# Mutating a nanobody against a streptococcal deoxyribonuclease

The target was a deoxyribonuclease from Streptococcus, or possibly one domain of it.

Target sequence: MIYRIGLVQNAINIRAQQAAEAEQARQETARLAAEQQQTRIVYVARNGTADVYWYSMENMPSNTRFDRVVSMTEADAIASGKRHTSKE

Starting nanobody, numbered sequentially rather than by an antibody scheme: EVQLVESGGGVVQPGGSLRLSCAASGFTFSNSWDAWYRQAAGIERELIASIINDRPASYVDSVKGRFTISRDNSENTMYLQMNSLRAEDTGLYYCARIDLGVRGHIYWGQGTLVTVSS

Backbone model:
Amino acid sequence: MIYRIGLVQNAINIRAQQAAEAEQARQETARLAAEQQQTRIVYVARNGTADVYWYSMENMPSNTRFDRVVSMTEADAIASGKRHTSKE
Amino acid sequence: EVQLVESGGGVVQPGGSLRLSCAASGFTFSNSWDAWYRQAAGIERELIASIINDRPASYVDSVKGRFTISRDNSENTMYLQMNSLRAEDTGLYYCARIDLGVRGHIYWGQGTLVTVSS
Repeated sequence: MIYRIGLVQNAINIRAQQAAEAEQARQETARLAAEQQQTRIVYVARNGTADVYWYSMENMPSNTRFDRVVSMTEADAIASGKRHTSKE
Repeated sequence: EVQLVESGGGVVQPGGSLRLSCAASGFTFSNSWDAWYRQAAGIERELIASIINDRPASYVDSVKGRFTISRDNSENTMYLQMNSLRAEDTGLYYCARIDLGVRGHIYWGQGTLVTVSS
């Protein structure tokens, strides 16, 4: 009985370690994505009032007023409630 | 240094035609938004035609079907063909370019005068 309890505890410990490693990997991936958002420049039409942002101005619609496009970091765009366009 | 120089303006009768040129130096037309603006007396400068790279041109309603923007990369020159000219087309015509690289920066020409007189 005591020996079987020790084997169950080993299995519990292995699962806990695997869960911790998976969580650490998820956290690292999230951190790298957030860092990229802090440095990546994005483009927003209508003097920055559009709801979507673009990674590349050349992908924006042909009728865009490019004299009214502003640049910002992706983090700033997201903080302003914008989201990446589905069209690039 | 980037420079844009417009030419081809002049005096023309209603119904006439003119071809404006915008010669560029210090860069080549590759990845850009290129545009024509006009400014009539007492009115703000307005966009009338634009083109982004090799995609179809865009026009405001007042010039559609009468004006055609085009580019000649071998001559590093952009054009505006203006047909069926009207008195309300009178004004100072500017070309503009935005480099679509890392950061957009707008470059302006000095303008060329178009007078449509009846």

All structures and binding outcomes described here were computed, not measured.

## Round 1: N53G

The complex formed with the N53G binder was predicted to be looser than with the starting design. Asn53, in the binder's CDR2, had only grazed target Glu58, and the glycine variant could not be placed reliably on the target. So faint a contact did not explain the loss, though glycine may have made the loop too flexible. The starting sequence remained the working design.

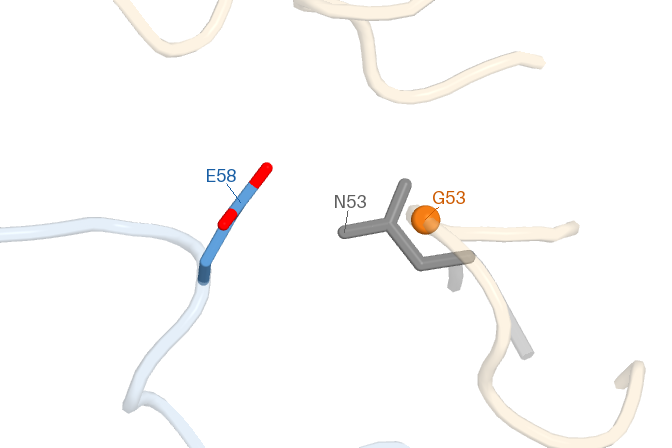
N53G beside target Glu58, with the old side chain in gray, the new residue in orange and the target's residues in blue. Dashes in these pictures mark polar contacts in a single prediction; a bond that most other predictions lack is treated as absent in the text.

## Round 2: P56L

P56L made predicted binding weaker. The binder's Pro56, also in CDR2, had just brushed target Ser62, and no convincing complex emerged with leucine. Proline restricts the backbone, so its value may have lain in shaping the loop. It stayed in place.

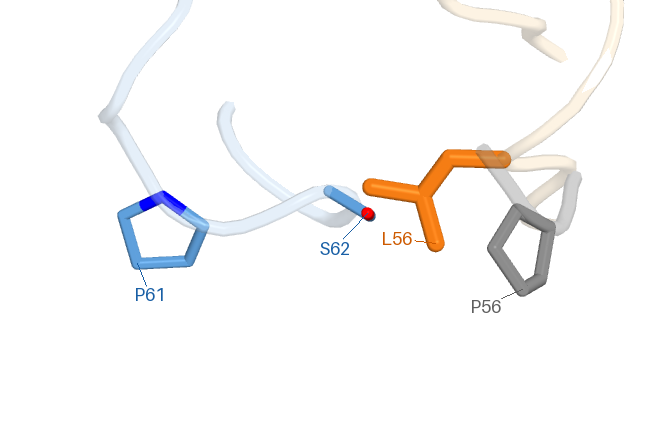
P56L laid onto the working design's pose, near target Pro61 and Ser62.

## Round 3: R55E

R55E produced weaker computed binding and was dropped. Arg55 in CDR2 had hydrogen-bonded to the backbone of target Glu58 and Met60, and to Ser62, against which it also rested. The variant had no dependable bound position. Glutamate cannot donate hydrogen bonds as arginine does, and its negative charge may have been unwelcome near Glu58.

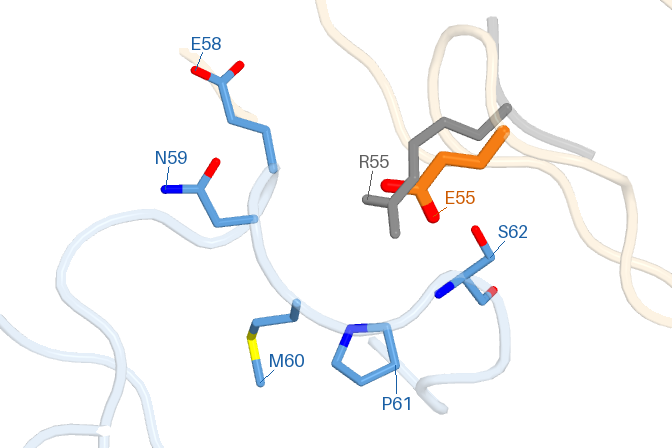
R55E overlaid on the working design's pose, alongside target residues Glu58 through Ser62.

## Round 4: G101K

What G101K did to predicted binding was leave it about as it was. Gly101 in CDR3 had made no lasting contact, whereas lysine lay against target Glu58 and formed a salt bridge with it. The cost of pulling both charges away from water may have offset their attraction in this setting. The mutation was not adopted in this round.

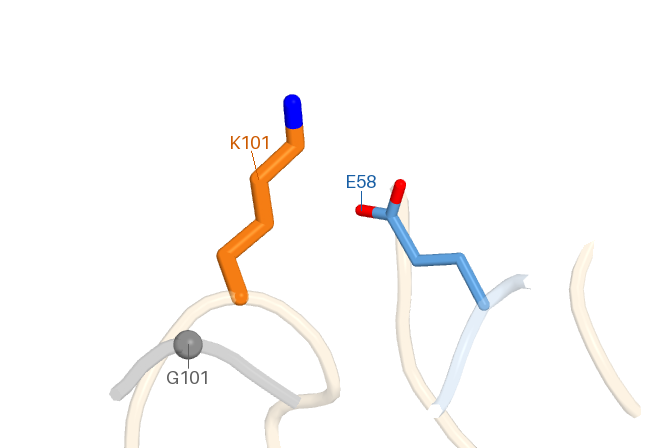
G101K next to target Glu58.

## Round 5: I106V

The binder with I106V roughly matched the working design in the predictions. Ile106 in CDR3 had scarcely reached target Asp67, while the smaller valine settled against it. A nonpolar side chain offers little to a carboxylate, which may be why the added contact brought no clear benefit. Isoleucine was retained.

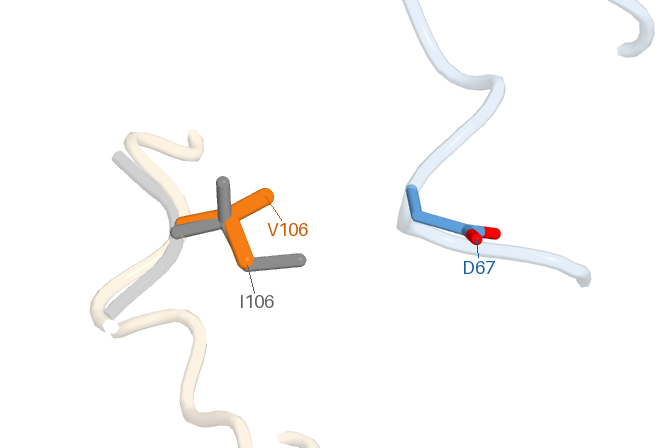
I106V next to target Asp67.

## Round 6: I98F

With I98F, the modelled complex was looser than with the working design. Ile98 in CDR3 had sat against target Phe66, and the variant's placement was uncertain. Two aromatic rings can pair well, but binder Trp33, Ile52 and Leu100 also gathered around Phe66, perhaps leaving no room for another ring. The mutation was discarded.

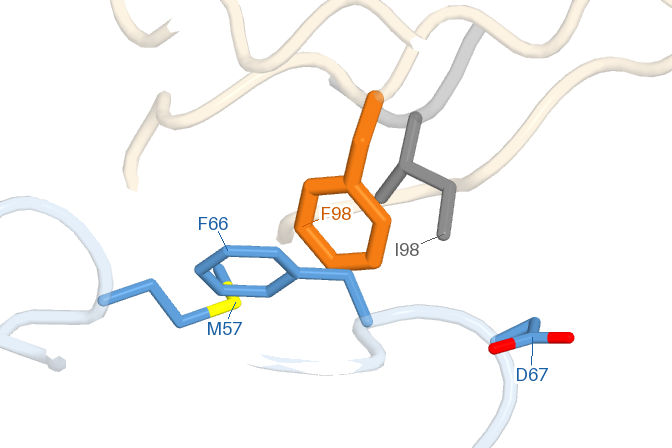
I98F among target Met57, Phe66 and Asp67.

## Round 7: I98P+V102G

Together, I98P+V102G made computed binding weaker, and neither was kept. In the binder's CDR3, Ile98 had leaned on target Phe66, while Val102 had only skimmed target Tyr43. No trustworthy arrangement was found for the double mutant. Both mutations altered backbone freedom as well as nonpolar surface, and this round alone could not apportion the loss.

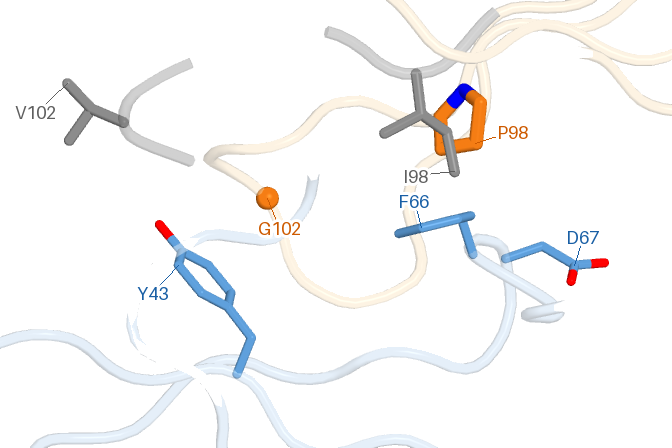
I98P+V102G laid onto the working design's pose, with target Tyr43, Phe66 and Asp67.

## Round 8: V102L

V102L produced essentially unaltered binding in the model. The binder's Val102 had been marginally in touch with target Tyr43, and leucine held no consistent contact at all. This side chain therefore seemed to contribute little to the interface, and the working design kept valine.

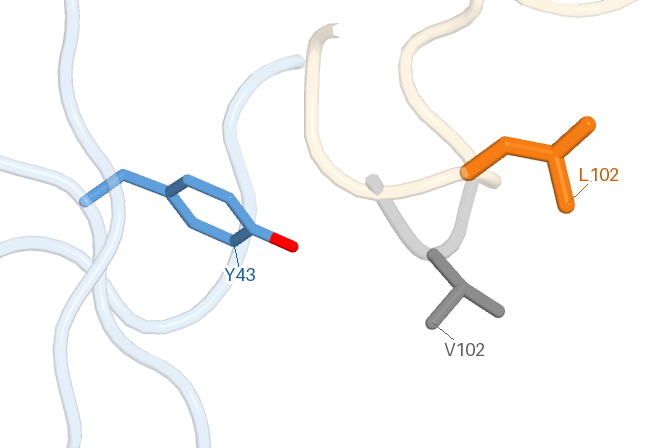
V102L near target Tyr43.

## Round 9: I98P

On its own, I98P weakened predicted binding and was set aside. Where the binder's isoleucine had met target Phe66, proline left no reliable complex to inspect. I98P was thus enough to cause a loss without V102G. With phenylalanine also disfavored, the position appeared to suit isoleucine's particular size and shape.

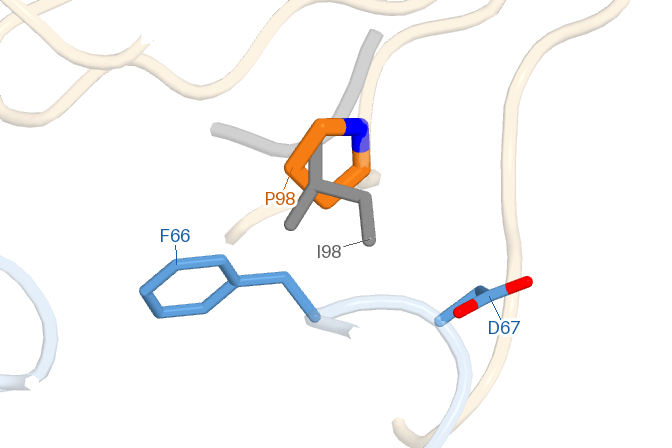
I98P overlaid on the working design's pose, beside target Phe66 and Asp67.

## Round 10: W33Y

The binder with W33Y was predicted to underperform the working design. Trp33 in CDR1 had lain against target Phe66 and Asp67, and the tyrosine variant found no well-defined binding position. Being aromatic was apparently not sufficient, perhaps because one ring covers less surface than tryptophan's fused pair. Trp33 stayed.

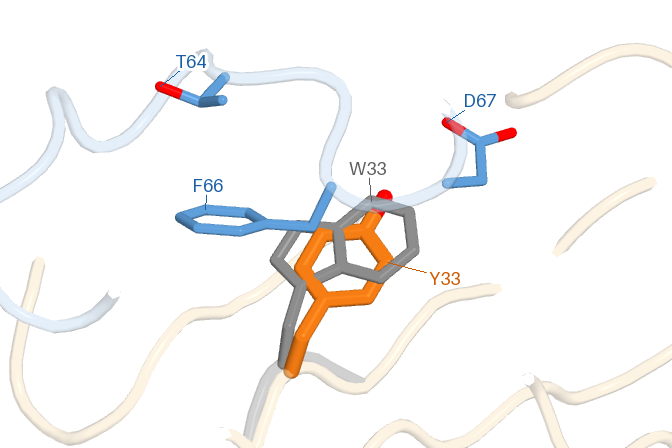
W33Y laid onto the working design's pose, with target Thr64, Phe66 and Asp67.

## Round 11: R55T+I106M

The complex bearing R55T+I106M was computed to be looser, so the working design stood. Binder Arg55 had supplied hydrogen bonds to target Glu58, Met60 and Ser62, whereas Ile106 had hardly met target Asp67. The variant's contacts could not be established. Losing arginine's reach seemed the likelier cause, in keeping with R55E, but neither mutation was tested alone.

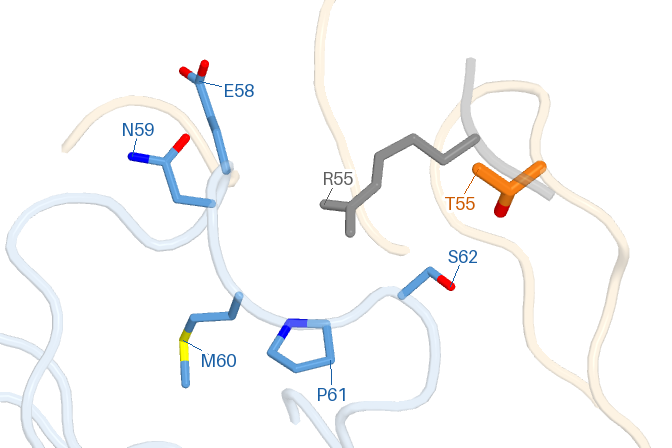
R55T alongside target residues Glu58 through Ser62.

## Round 12: G104P

G104P made predicted binding stronger. Gly104 in CDR3 had made only glancing contact with target Met57. Proline nestled against Met57 and also target Tyr43, Val69, Val70 and Ser71, a largely nonpolar patch drawn from helix, strand and loop. Its ring plausibly filled space that glycine left empty, and may also have stiffened CDR3. G104P entered the working design.

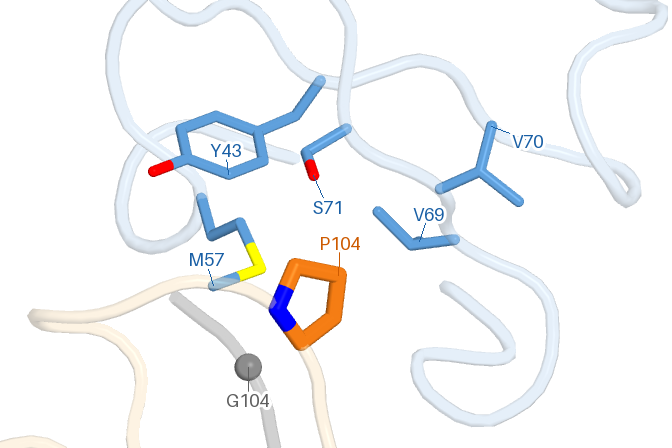
G104P among target Tyr43, Met57, Val69, Val70 and Ser71.

## Round 13: N31H

N31H produced far weaker modelled binding than the updated working design and was rejected. Asn31 in CDR1 had rested on target Glu58 and hydrogen-bonded to it, while the histidine variant could not be positioned with any certainty. Histidine can also donate a hydrogen bond, so its geometry may have been unsuitable, but the contacts did not explain so large a drop.

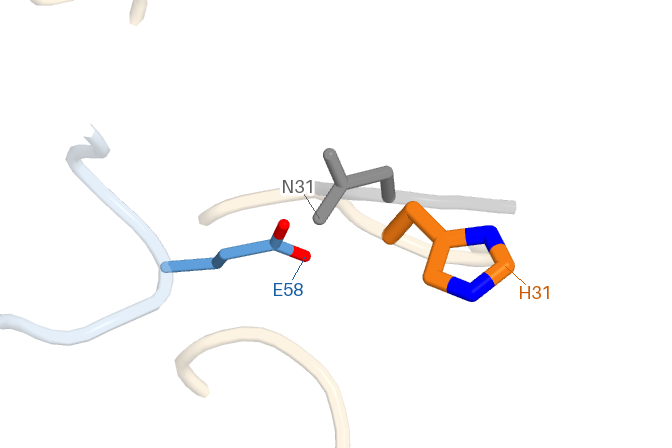
N31H overlaid on the working design's pose, beside target Glu58.

## Round 14: G101K

What G101K did, with Pro104 now present, was strengthen predicted binding. Binder Gly101 had still lacked a stable contact, and lysine lay along target Glu58, this time without a salt bridge. Elsewhere, the backbone of binder Val102 gained a hydrogen bond to target Tyr43, while binder Arg55 lost its bond to the Glu58 backbone.

The same mutation had been neutral in round 4, and only G104P separated the two backgrounds. Proline may have held CDR3 where lysine could help, an example of one mutation's value depending on another. G101K was carried forward.

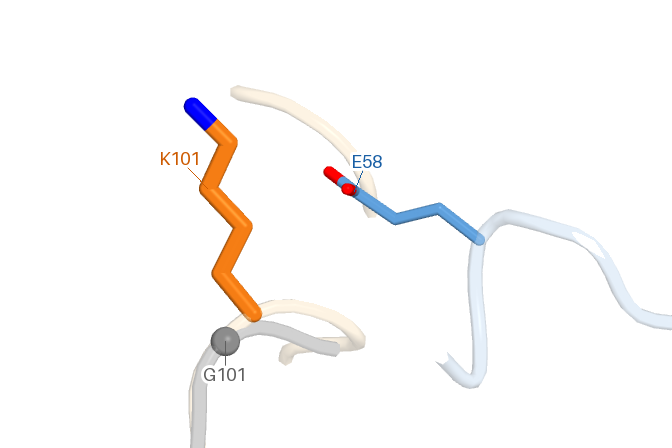
G101K beside target Glu58.

## Round 15: N31Y+I52V

The binder with N31Y+I52V was predicted to outbind the working design, and both mutations were kept. In CDR1, Tyr31 still rested against target Glu58 but gave up asparagine's hydrogen bond. In CDR2, Val52 preserved isoleucine's contacts with target Ser62 and Phe66.

Tyrosine's broad face or valine's smaller bulk might have improved the fit, but neither was tried separately. The result did suggest that N31H had not suffered simply from adding a ring or losing a hydrogen bond.

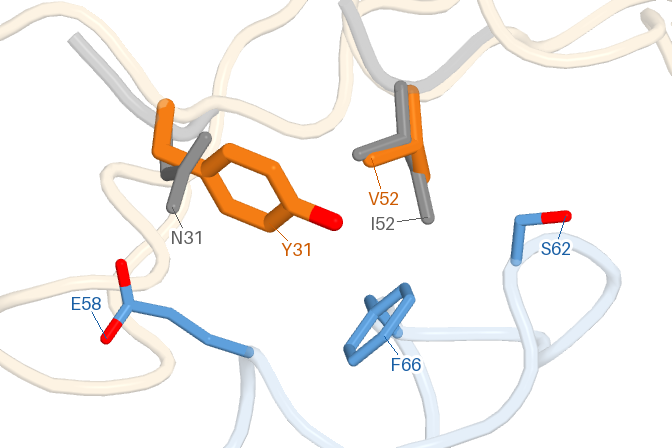
N31Y+I52V with target Glu58, Ser62 and Phe66.

## Round 16: P104G

The complex formed with the P104G binder was predicted to be far looser than with the working design. Binder Pro104 had engaged target Tyr43, Met57, Val69, Val70 and Ser71, and glycine retained only a light touch on Met57. The later mutations apparently could not compensate for vacating that patch, so proline stayed.

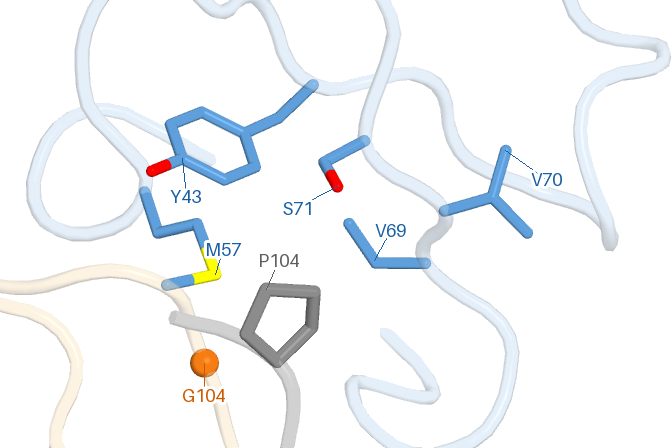
P104G among target Tyr43, Met57, Val69, Val70 and Ser71.

## The final design: N31Y+I52V+G101K+G104P

The best of the series was the working design from round 15. Its interface was modelled with confidence, and its predicted binding was far better than that of the starting nanobody.

Final sequence: EVQLVESGGGVVQPGGSLRLSCAASGFTFSYSWDAWYRQAAGIERELIASIVNDRPASYVDSVKGRFTISRDNSENTMYLQMNSLRAEDTGLYYCARIDLKVRPHIYWGQGTLVTVSS

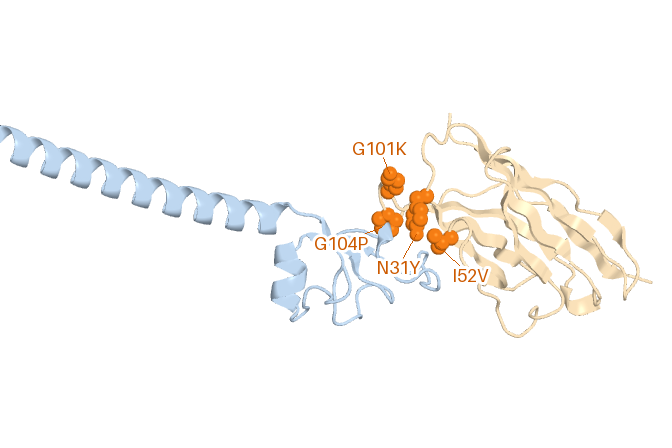
The whole final complex, with the target in pale blue, the binder in pale orange and the side chains of N31Y+I52V+G101K+G104P as orange spheres.

## What this target wants from a binder

The predictions favored closely fitting nonpolar side chains at two places. Around target Phe66, these were the binder's broad Trp33, branched Ile98, Leu100 and a valine or isoleucine at position 52. On the patch formed by target Tyr43, Met57 and Val69 through Ser71, the compact, rigid Pro104 was strongly preferred to glycine.

Near target Glu58, the predictions favored binder Lys101 once Pro104 was present, and Tyr31 when paired with Val52. They also favored the long, positively charged Arg55, although in the final model it only rested against target Ser62, without its earlier hydrogen bonds. That model's hydrogen bonds ran from binder Tyr37 to target Asp67 and from binder Trp33 to the backbone of target Thr64, while binder Leu47 lay against target Arg65. Tyr37, Leu47 and Leu100 were never varied, so their roles were inferred from contacts alone.

The changes to avoid, according to the predictions, were histidine at binder position 31, tyrosine at 33, glutamate at 55, and phenylalanine or proline at 98. Glycine at 53 and leucine at 56 were also disfavored, even though the residues they replaced had hardly met the target.